The surface that the starting binder covers is a patch of strands, loops and a helix on a DUF4189 domain-containing protein from Gammaproteobacteria. The binder is a 79-residue miniprotein. All structures here are models, and every binding effect is a prediction drawn from them, not a measurement.

Target: MTLPRSIIFLSFFFAGASLAQTACPNGVAPGSPQCGPDSGTSRGDIPAPPPRPTGEWIKTWGAIAHSSSTGEAGSTVGKLSENEARDKATRQCAAGGATDCQVKLVYRNQCAALVASQGKSFFQASASKQKSIELATKVCEESNSGACSTVYSECSEPIFRKY

Starting binder: MKEIYNVEYKGKKVEVVANWEDEDEVELTAYYVNDKGDLISLPEVLFYPKYYKSIEEAIEEYLEQQSERYGNFEELDKQ

Predicted starting complex, target first:
């Protein structure tokens, strides 16, 4: 059973020209307290400041490293820098003794998958686990290298930091 | 390059911001005003447009993903 999607897309003009025609701050609906008769519509009035976010999203990094000589992989998510993610994934890959670990994928604020067949590995990042697995599996199947299976899939999601 | 899409999602007016790194990468984020008047932000997610029929399809997936992750946005309202 499929449910209908309820997303309604309004007119798609560029924000600058089309959105500048009201006294309302961006993201404030007409008729709200921030966009009432006195907010920015009278000469000499100081409009209420727009609402502020209550915190910020901090980008996080993930990585996947792989050893072609041993088939071992290492992975991480949630690192605050690309270099930390690369380093952690490489160390995990090398933990069993592999000496040829290389970072195969670095990604941020998105998901990734490792799909493998006999003798081949396929790495993909995208906006979701499902999409990452689907894309990597498609490439794996097109390689005609045997049965394909998901070895790893995870997301490196931003961290919310309240002010 | 930044593009703004005003959408209605499950009865909420949501401003989706598409921040294009280049032709091949777009970072989606979004904002809405909750019942208390707070501006709530959604996390950034990096999309590859070539895997979608349109930016609107990517926006739909983005909003569904965030809604599912945060309990129909209820967890975000507690920011």
């Amino acid at each position: 059973m499929t449910l209908p999607r309820s997303i309604i897309f309004l007119s798609f003009f560029f924000a600058g020209a089309s959105l500048a025609q009201t006294a309302c701050p961006n993201g404030v609906a007409p008729g709200s307290p921030q966009c009432g008769p006195d907010s920015g519509t009278s000469r000499g009035d100081i409009p209420a400041p727009p609402p502020r976010p209550t915190g910020e999203w901090i980008k996080t990094w993930g990585a996947i490293a792989h050893s072609s000589s041993t088939g071992e992989a290492g992975s991480t998510v949630g690192k605050l820098s690309e270099n930390e993610a690369r380093d952690k994934a490489t160390r995990q890959c090398a933990a069993g003794g592999a000496t040829d670990c290389q970072v195969k994928l670095v990604y941020r604020n998105q998901c990734a998958a490792l799909v493998a067949s006999q003798g081949k590995s396929f790495f993909q990042a995208s906006a979701s686990k499902q999409k990452s697995i689907e894309l990597a599996t498609k490439v794996c199947e097109e390689s005609n290298s045997g049965a394909c299976s998901t070895v790893y899939s995870e997301c490196s999601e931003p961290i919310f930091r309240k002010y | 390059m930044k593009e703004i899409y005003n959408v209605e999602y499950k009865g909420k007016k949501v401003e989706v911001v598409a921040n294009w790194e280049d032709e091949d990468e777009v970072e989606l984020t979004a904002y809405y005003v909750n019942d208390k008047g707070d501006l709530i932000s959604l996390p950034e997610v990096l999309f590859y447009p070539k895997y979608y029929k349109s930016i609107e399809e990517a926006i739909e997936e983005y909003l569904e993903q965030q809604s599912e992750r945060y309990g129909n946005f209820e967890e975000l309202d507690k920011q």

Mutations are always in the binder. Each variant is made from, and compared with, the best design so far, called the incumbent.

## Variant 1

Q: What does L42F do in a binder loop?

A: Predicted binding is essentially unchanged, so the incumbent stays. Leucine and phenylalanine both merely graze target Trp57, suggesting that the larger ring finds little extra to grip.

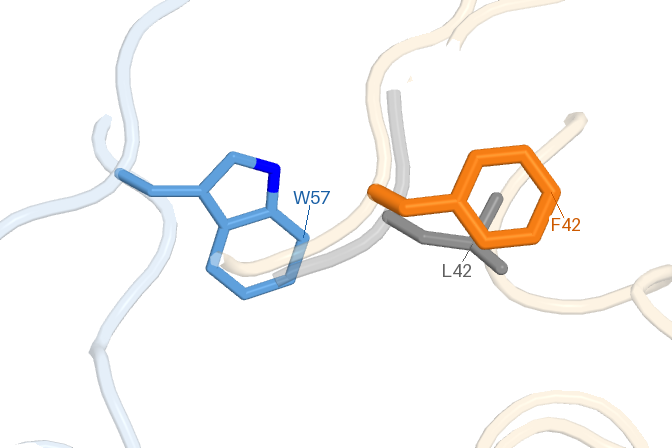
L42F beside target Trp57, with the old side chain gray, the new one orange and target residues blue. Each close-up shows one of several predicted models, with close polar atoms joined by dashes; some don't hold up in repeat predictions, and the text doesn't count them.

## Variant 2

Q: How does Y9E fare in the first strand?

A: It is computed to be unfavorable. Tyrosine rests against target Ile7, whereas glutamate, a poor partner for a nonpolar side chain, makes no lasting contact. The binder also moves, losing hydrogen bonds to target Asn109 and a salt bridge to Arg108.

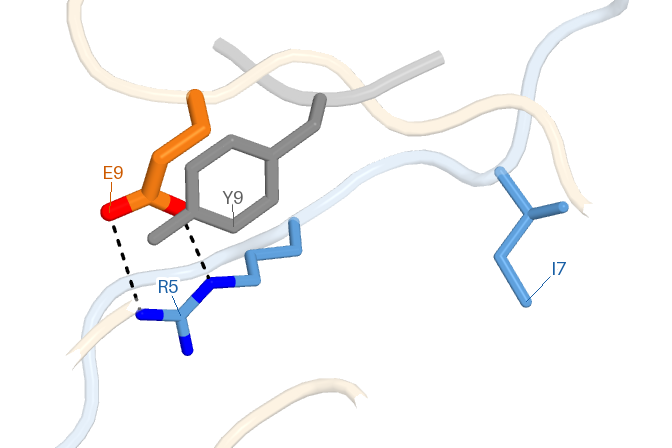
Y9E with target Arg5 and Ile7.

## Variant 3

Q: What follows from V7L and L39I, in the first and fourth strands?

A: The pair comes out behind in the prediction. Binder position 7 stays off the target. Ile39 keeps leucine's contacts with target Pro51 and Pro53, adding Arg52 and a backbone bond to Thr54. However, the repositioned binder loses links to target Arg108 and Asn109, which may outweigh those gains.

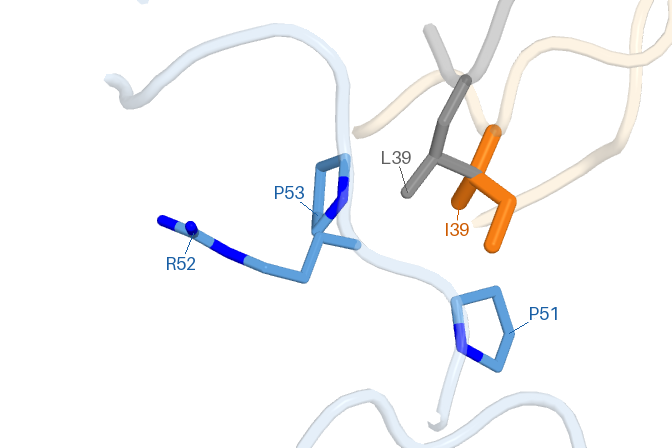
L39I with target Pro51, Arg52 and Pro53.

## Variant 4

Q: What about K13N in the second strand with Y48K in a loop?

A: Predicted binding is weaker. Binder position 13 has no stable contact either way. Tyr48 hydrogen-bonds to target Gln110 and lies against Ala125 and Ser126, and lysine does neither. Losing that flat, polar-tipped ring is the likelier cause, though the mutations are not separated.

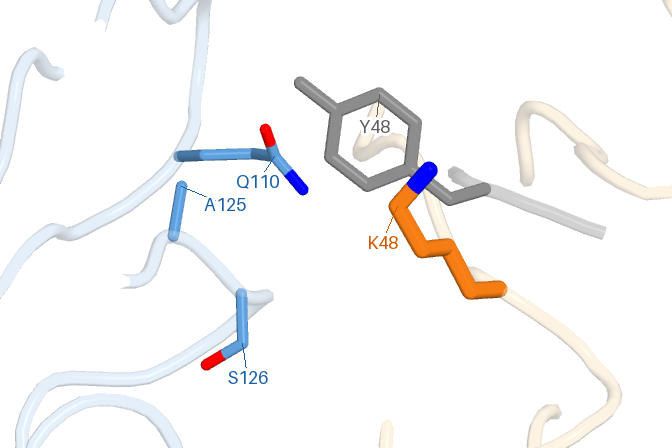
Y48K with target Gln110, Ala125 and Ser126.

## Variant 5

Q: What is the effect of the loop mutation P43Q?

A: It is predicted to be advantageous, and the variant becomes the incumbent. Glutamine touches target Trp57 and Pro158 just as proline does, but the binder settles differently. Its Glu25 gains a salt bridge to target Arg108, Glu44 meets Trp57, and Leu42 replaces Ser41 in making a backbone bond to Trp57. Releasing proline's backbone constraint may allow this fit.

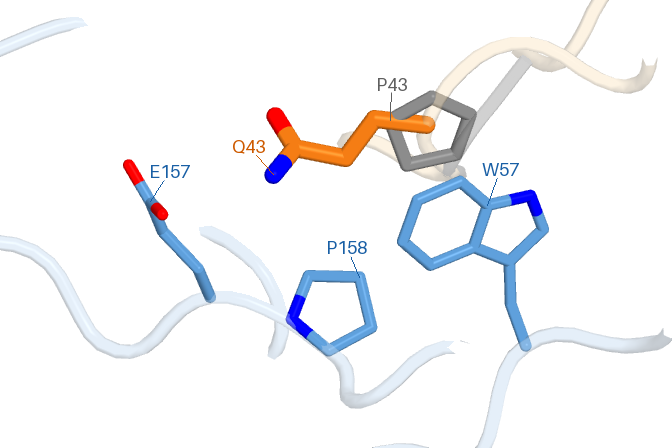
P43Q with target Trp57, Glu157 and Pro158.

## Variant 6

Q: How do L46I in the fifth strand and Y70L in the first helix perform?

A: Together they are predicted to be severely damaging. Ile46 keeps the backbone pairing with target Asn109 but no longer nestles against it, and binder Glu27 loses its hydrogen bond there. Position 70 only brushes target Trp57 before and after. These modest changes do not readily explain so large a drop.

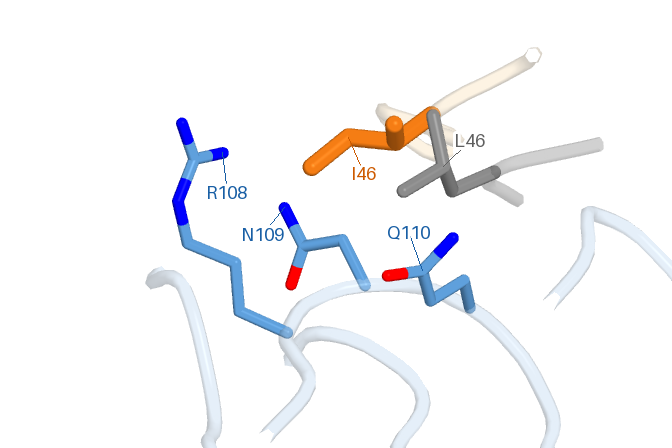
L46I with target Arg108, Asn109 and Gln110.

## Variant 7

Q: What happens with E21Q in the second strand and Q65G in the first helix?

A: The combination is computed to be unfavorable. Neutral Gln21 cannot keep glutamate's salt bridge to target Arg108, although binder Glu27 picks one up. Gly65 has no side chain to hydrogen-bond with the backbone of target Ala127, and may also loosen the helix. Either loss could matter.

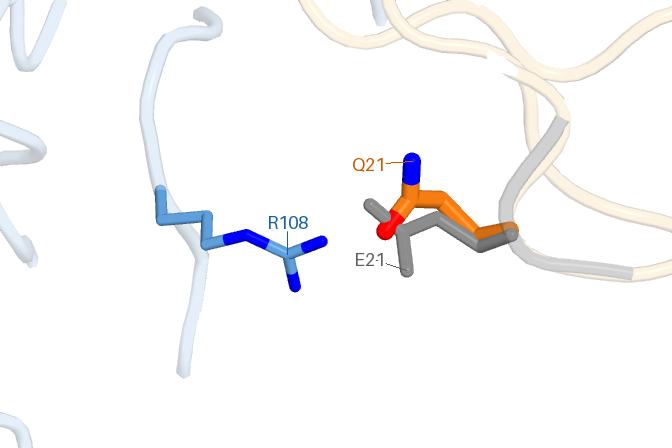
E21Q with target Arg108, the old binder overlaid on the new pose.

## Variant 8

Q: Where do E15K and S41P, in the second and fourth strands, leave the design?

A: It comes out ahead in the prediction, and both mutations join P43Q in the incumbent. Binder position 15 remains out of contact. Ser41 offers a hydrogen bond to target Trp57, whereas Pro41 bonds to it through the backbone and fits against Pro53, Trp57 and Phe160. Binder Glu27 also gains a salt bridge to target Arg108. Proline's nonpolar ring plausibly suits this aromatic patch, but it is not tested alone.

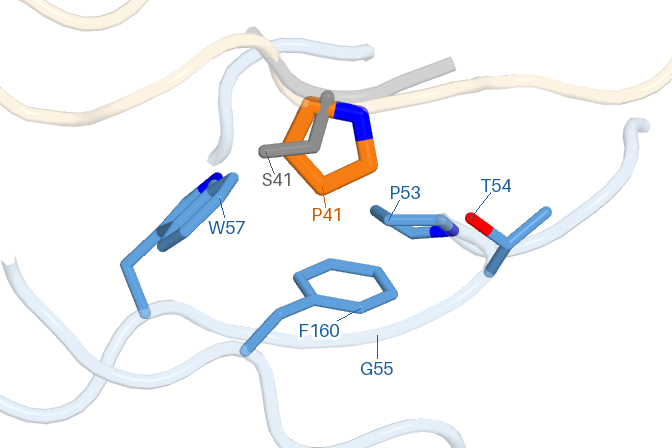
S41P with target Pro53, Trp57 and Phe160, the old binder overlaid on the new pose.

## Variant 9

Q: What do the loop mutations E44V and Y52D bring?

A: Predicted binding is far weaker. No reliable placement of the binder emerges, so only the old contacts can be described. Glu44 pairs with target Lys59, hydrogen-bonds to Asn109 and touches Trp57, while Tyr52 leans on target Lys131. Valine lacks the charge and aspartate the ring, so both are suspects.

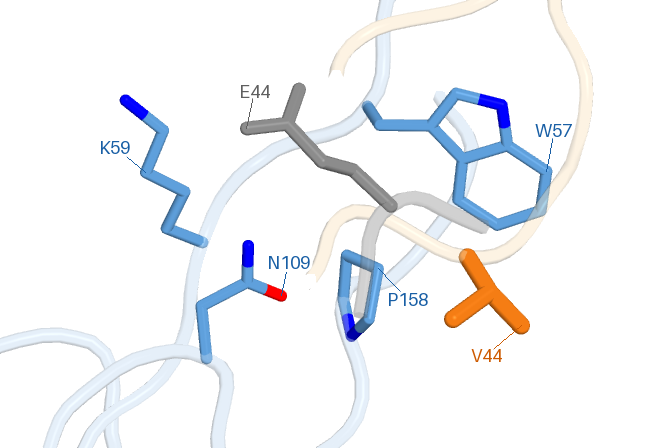
E44V with target Trp57, Lys59, Asn109 and Pro158.

## Variant 10

Q: And the loop mutations E44K and Y48M?

A: These are computed to be highly unfavorable, again with no trustworthy model of the complex. Lys44 would put a positive charge near target Lys59, and Met48 could not reproduce tyrosine's hydrogen bond to target Gln110. Repulsion and lost bonding may both contribute.

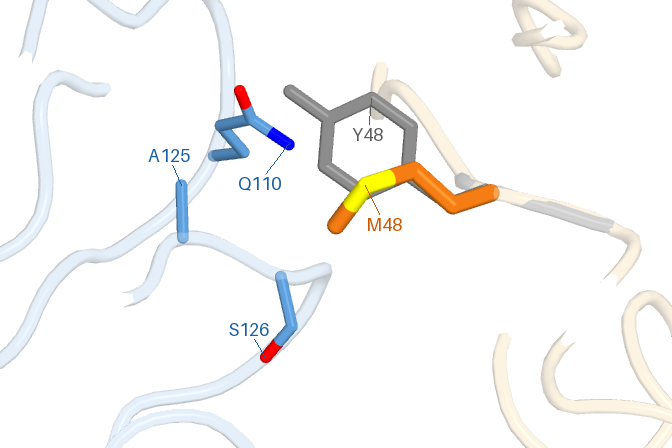
Y48M with target Gln110, Ala125 and Ser126, the variant overlaid on the earlier design's pose.

## Variant 11

Q: How does the design respond to Y51N in a loop?

A: It comes out behind in the prediction. Tyrosine hydrogen-bonds to target Gln124 and contacts Leu135 in the helix. Asparagine keeps only the Leu135 contact, perhaps because it is too short to span both.

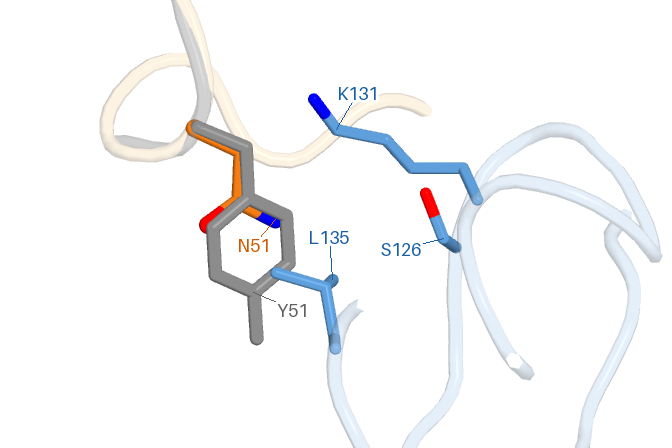
Y51N with target Ser126, Lys131 and Leu135, the old binder overlaid on the new pose.

## Variant 12

Q: What comes of I4Y and K15H in the first two strands?

A: Predicted binding weakens. Ile4 scarcely reaches target Phe14, while Tyr4 pairs backbones with Cys24 and contacts Ala29 and Pro30. His15 also meets Pro30, where lysine has no partner. Meanwhile, binder Gln43 loses contact with target Glu157 and Leu46 stops resting against Asn109, so the new contacts may come at the main site's expense.

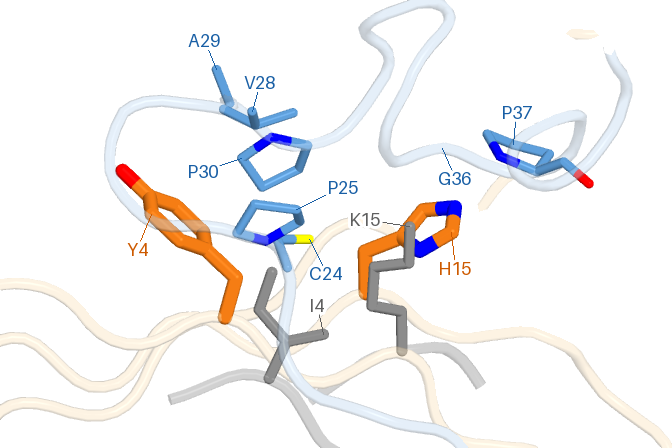
I4Y and K15H with target Cys24, Ala29 and Pro30.

## Variant 13

Q: What does Y51M do in its loop?

A: The mutation is predicted to be very damaging. Methionine retains the contact with target Leu135 but not the hydrogen bond to Gln124. Nonpolar bulk alone appears insufficient here.

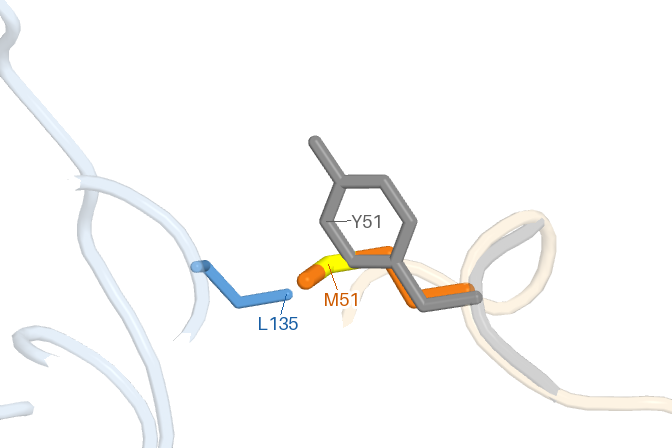
Y51M with target Leu135, the old binder overlaid on the new pose.

## Variant 14

Q: How does L39I fare alongside E3L in the first strand?

A: This pairing falls far behind in the prediction. Binder position 3 stays clear of the target. Ile39 keeps the backbone bond to target Thr54 but trades Arg52 and Pro53 for Pro50, and binder Tyr51 loses its bond to target Gln124. Isoleucine's branching near the backbone may fit poorly, though neither variant containing it isolates it.

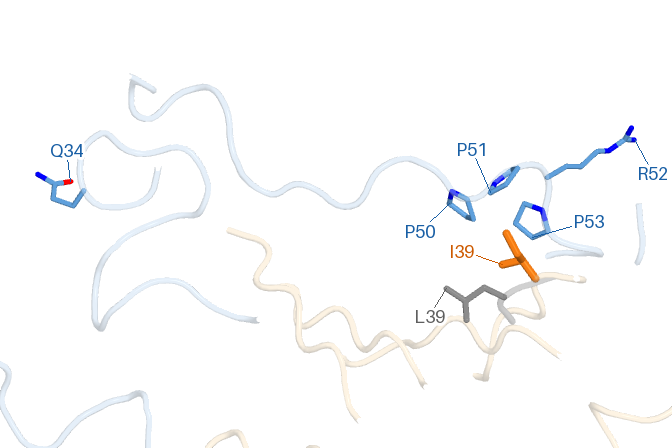
L39I with target Pro50, Pro51, Arg52 and Pro53.

## Variant 15

Q: What is the result of R69Y in the first helix?

A: Predicted binding is much weaker. Arginine forms a salt bridge with target Glu157, which uncharged tyrosine hardly reaches. The binder moves, and its Glu25 also loses a bridge to target Arg108. The charge pair probably helps hold the binder in place.

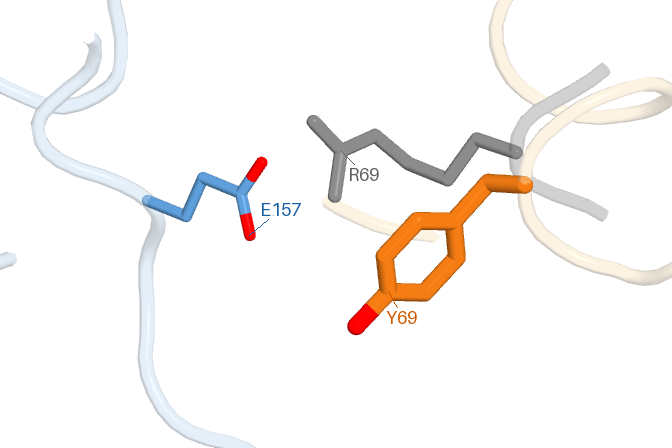
R69Y with target Glu157.

## Variant 16

Q: What happens with the loop mutation Y51F?

A: It is computed to be strongly unfavorable. Phenylalanine still meets target Leu135 and gains a backbone bond to Lys131, but without the hydroxyl it cannot hydrogen-bond to Gln124. Every replacement tried here loses that bond, which suggests that it matters.

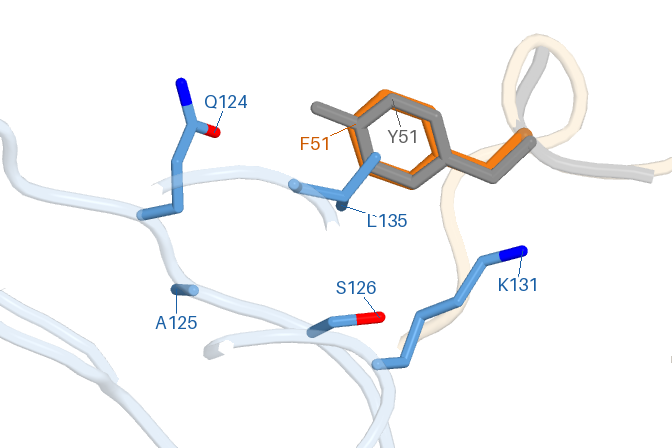
Y51F with target Gln124, Lys131 and Leu135, the old binder overlaid on the new pose.

## Variant 17

Q: What about K15E with L46S, in the second and fifth strands?

A: The pair is predicted to be tolerated, with no clear gain, so the incumbent stays. Position 15, glutamate again, has no lasting contact. Ser46 preserves the backbone pairing with target Asn109 and stays against Asn109 and Gln110. It adds hydrogen bonds to Gln110 and the Arg108 backbone, which may offset leucine's lost bulk.

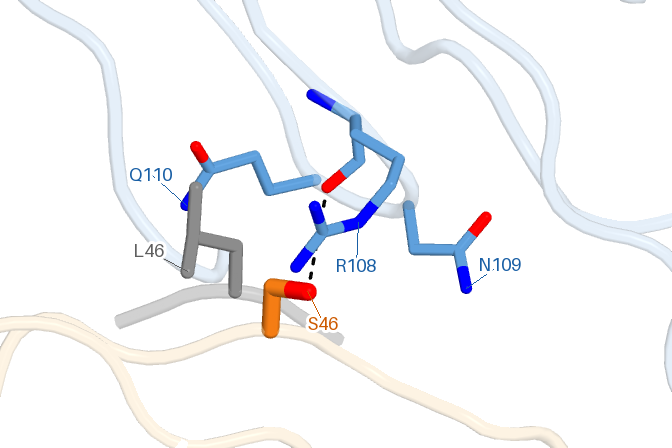
L46S with target Arg108, Asn109 and Gln110.

## Variant 18

Q: How does Y31G in the third strand compare?

A: It comes out far behind in the prediction. Tyrosine's ring lies against target Pro53, and glycine leaves no side chain to do so. Glycine also tends to destabilize strands, which could add to the cost.

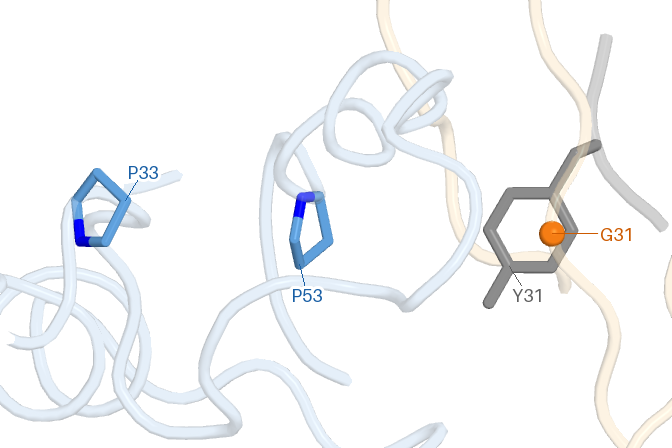
Y31G with target Pro33 and Pro53.

## The best design

Variant 8 is the best overall, carrying E15K, S41P and P43Q. Its interface is modeled with confidence, and its predicted binding is far stronger than that of the starting binder.

Final binder: MKEIYNVEYKGKKVKVVANWEDEDEVELTAYYVNDKGDLIPLQEVLFYPKYYKSIEEAIEEYLEQQSERYGNFEELDKQ

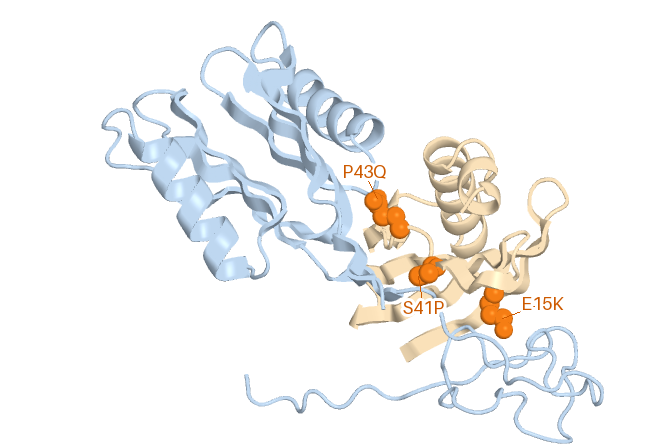
The final complex, with the target pale blue, the binder pale orange and the side chains that differ from the start as orange spheres.

## What this target wants

Along the target's Pro51, Pro53, Trp57 and Phe160, the predictions favor rings and nonpolar side chains: binder Tyr31, Leu39 and, on paired evidence, Pro41. Next to Trp57, they prefer glutamine to proline at binder position 43.

They also favor complementary charges. Binder Arg69 faces target Glu157, while binder Glu25, Glu27 and Glu44 serve the positive patch of target Arg108 and Lys59. Binder position 46 pairs its backbone with target Asn109, and either leucine or serine appears acceptable there.

Toward the target's Gln110, Gln124 and Leu135, the predictions favor tyrosines that supply both a ring and a hydrogen bond. The evidence is direct for binder Tyr51 and comes from paired mutations for Tyr48.

The changes to avoid are stripping those tyrosines of their hydroxyls, removing the charge at binder position 69, and placing glutamate at 9 or glycine at 31. Less certainly, the predictions also disfavor isoleucine at 39 or 46, loss of the acid at 44, and extra peripheral contacts that disturb the main site.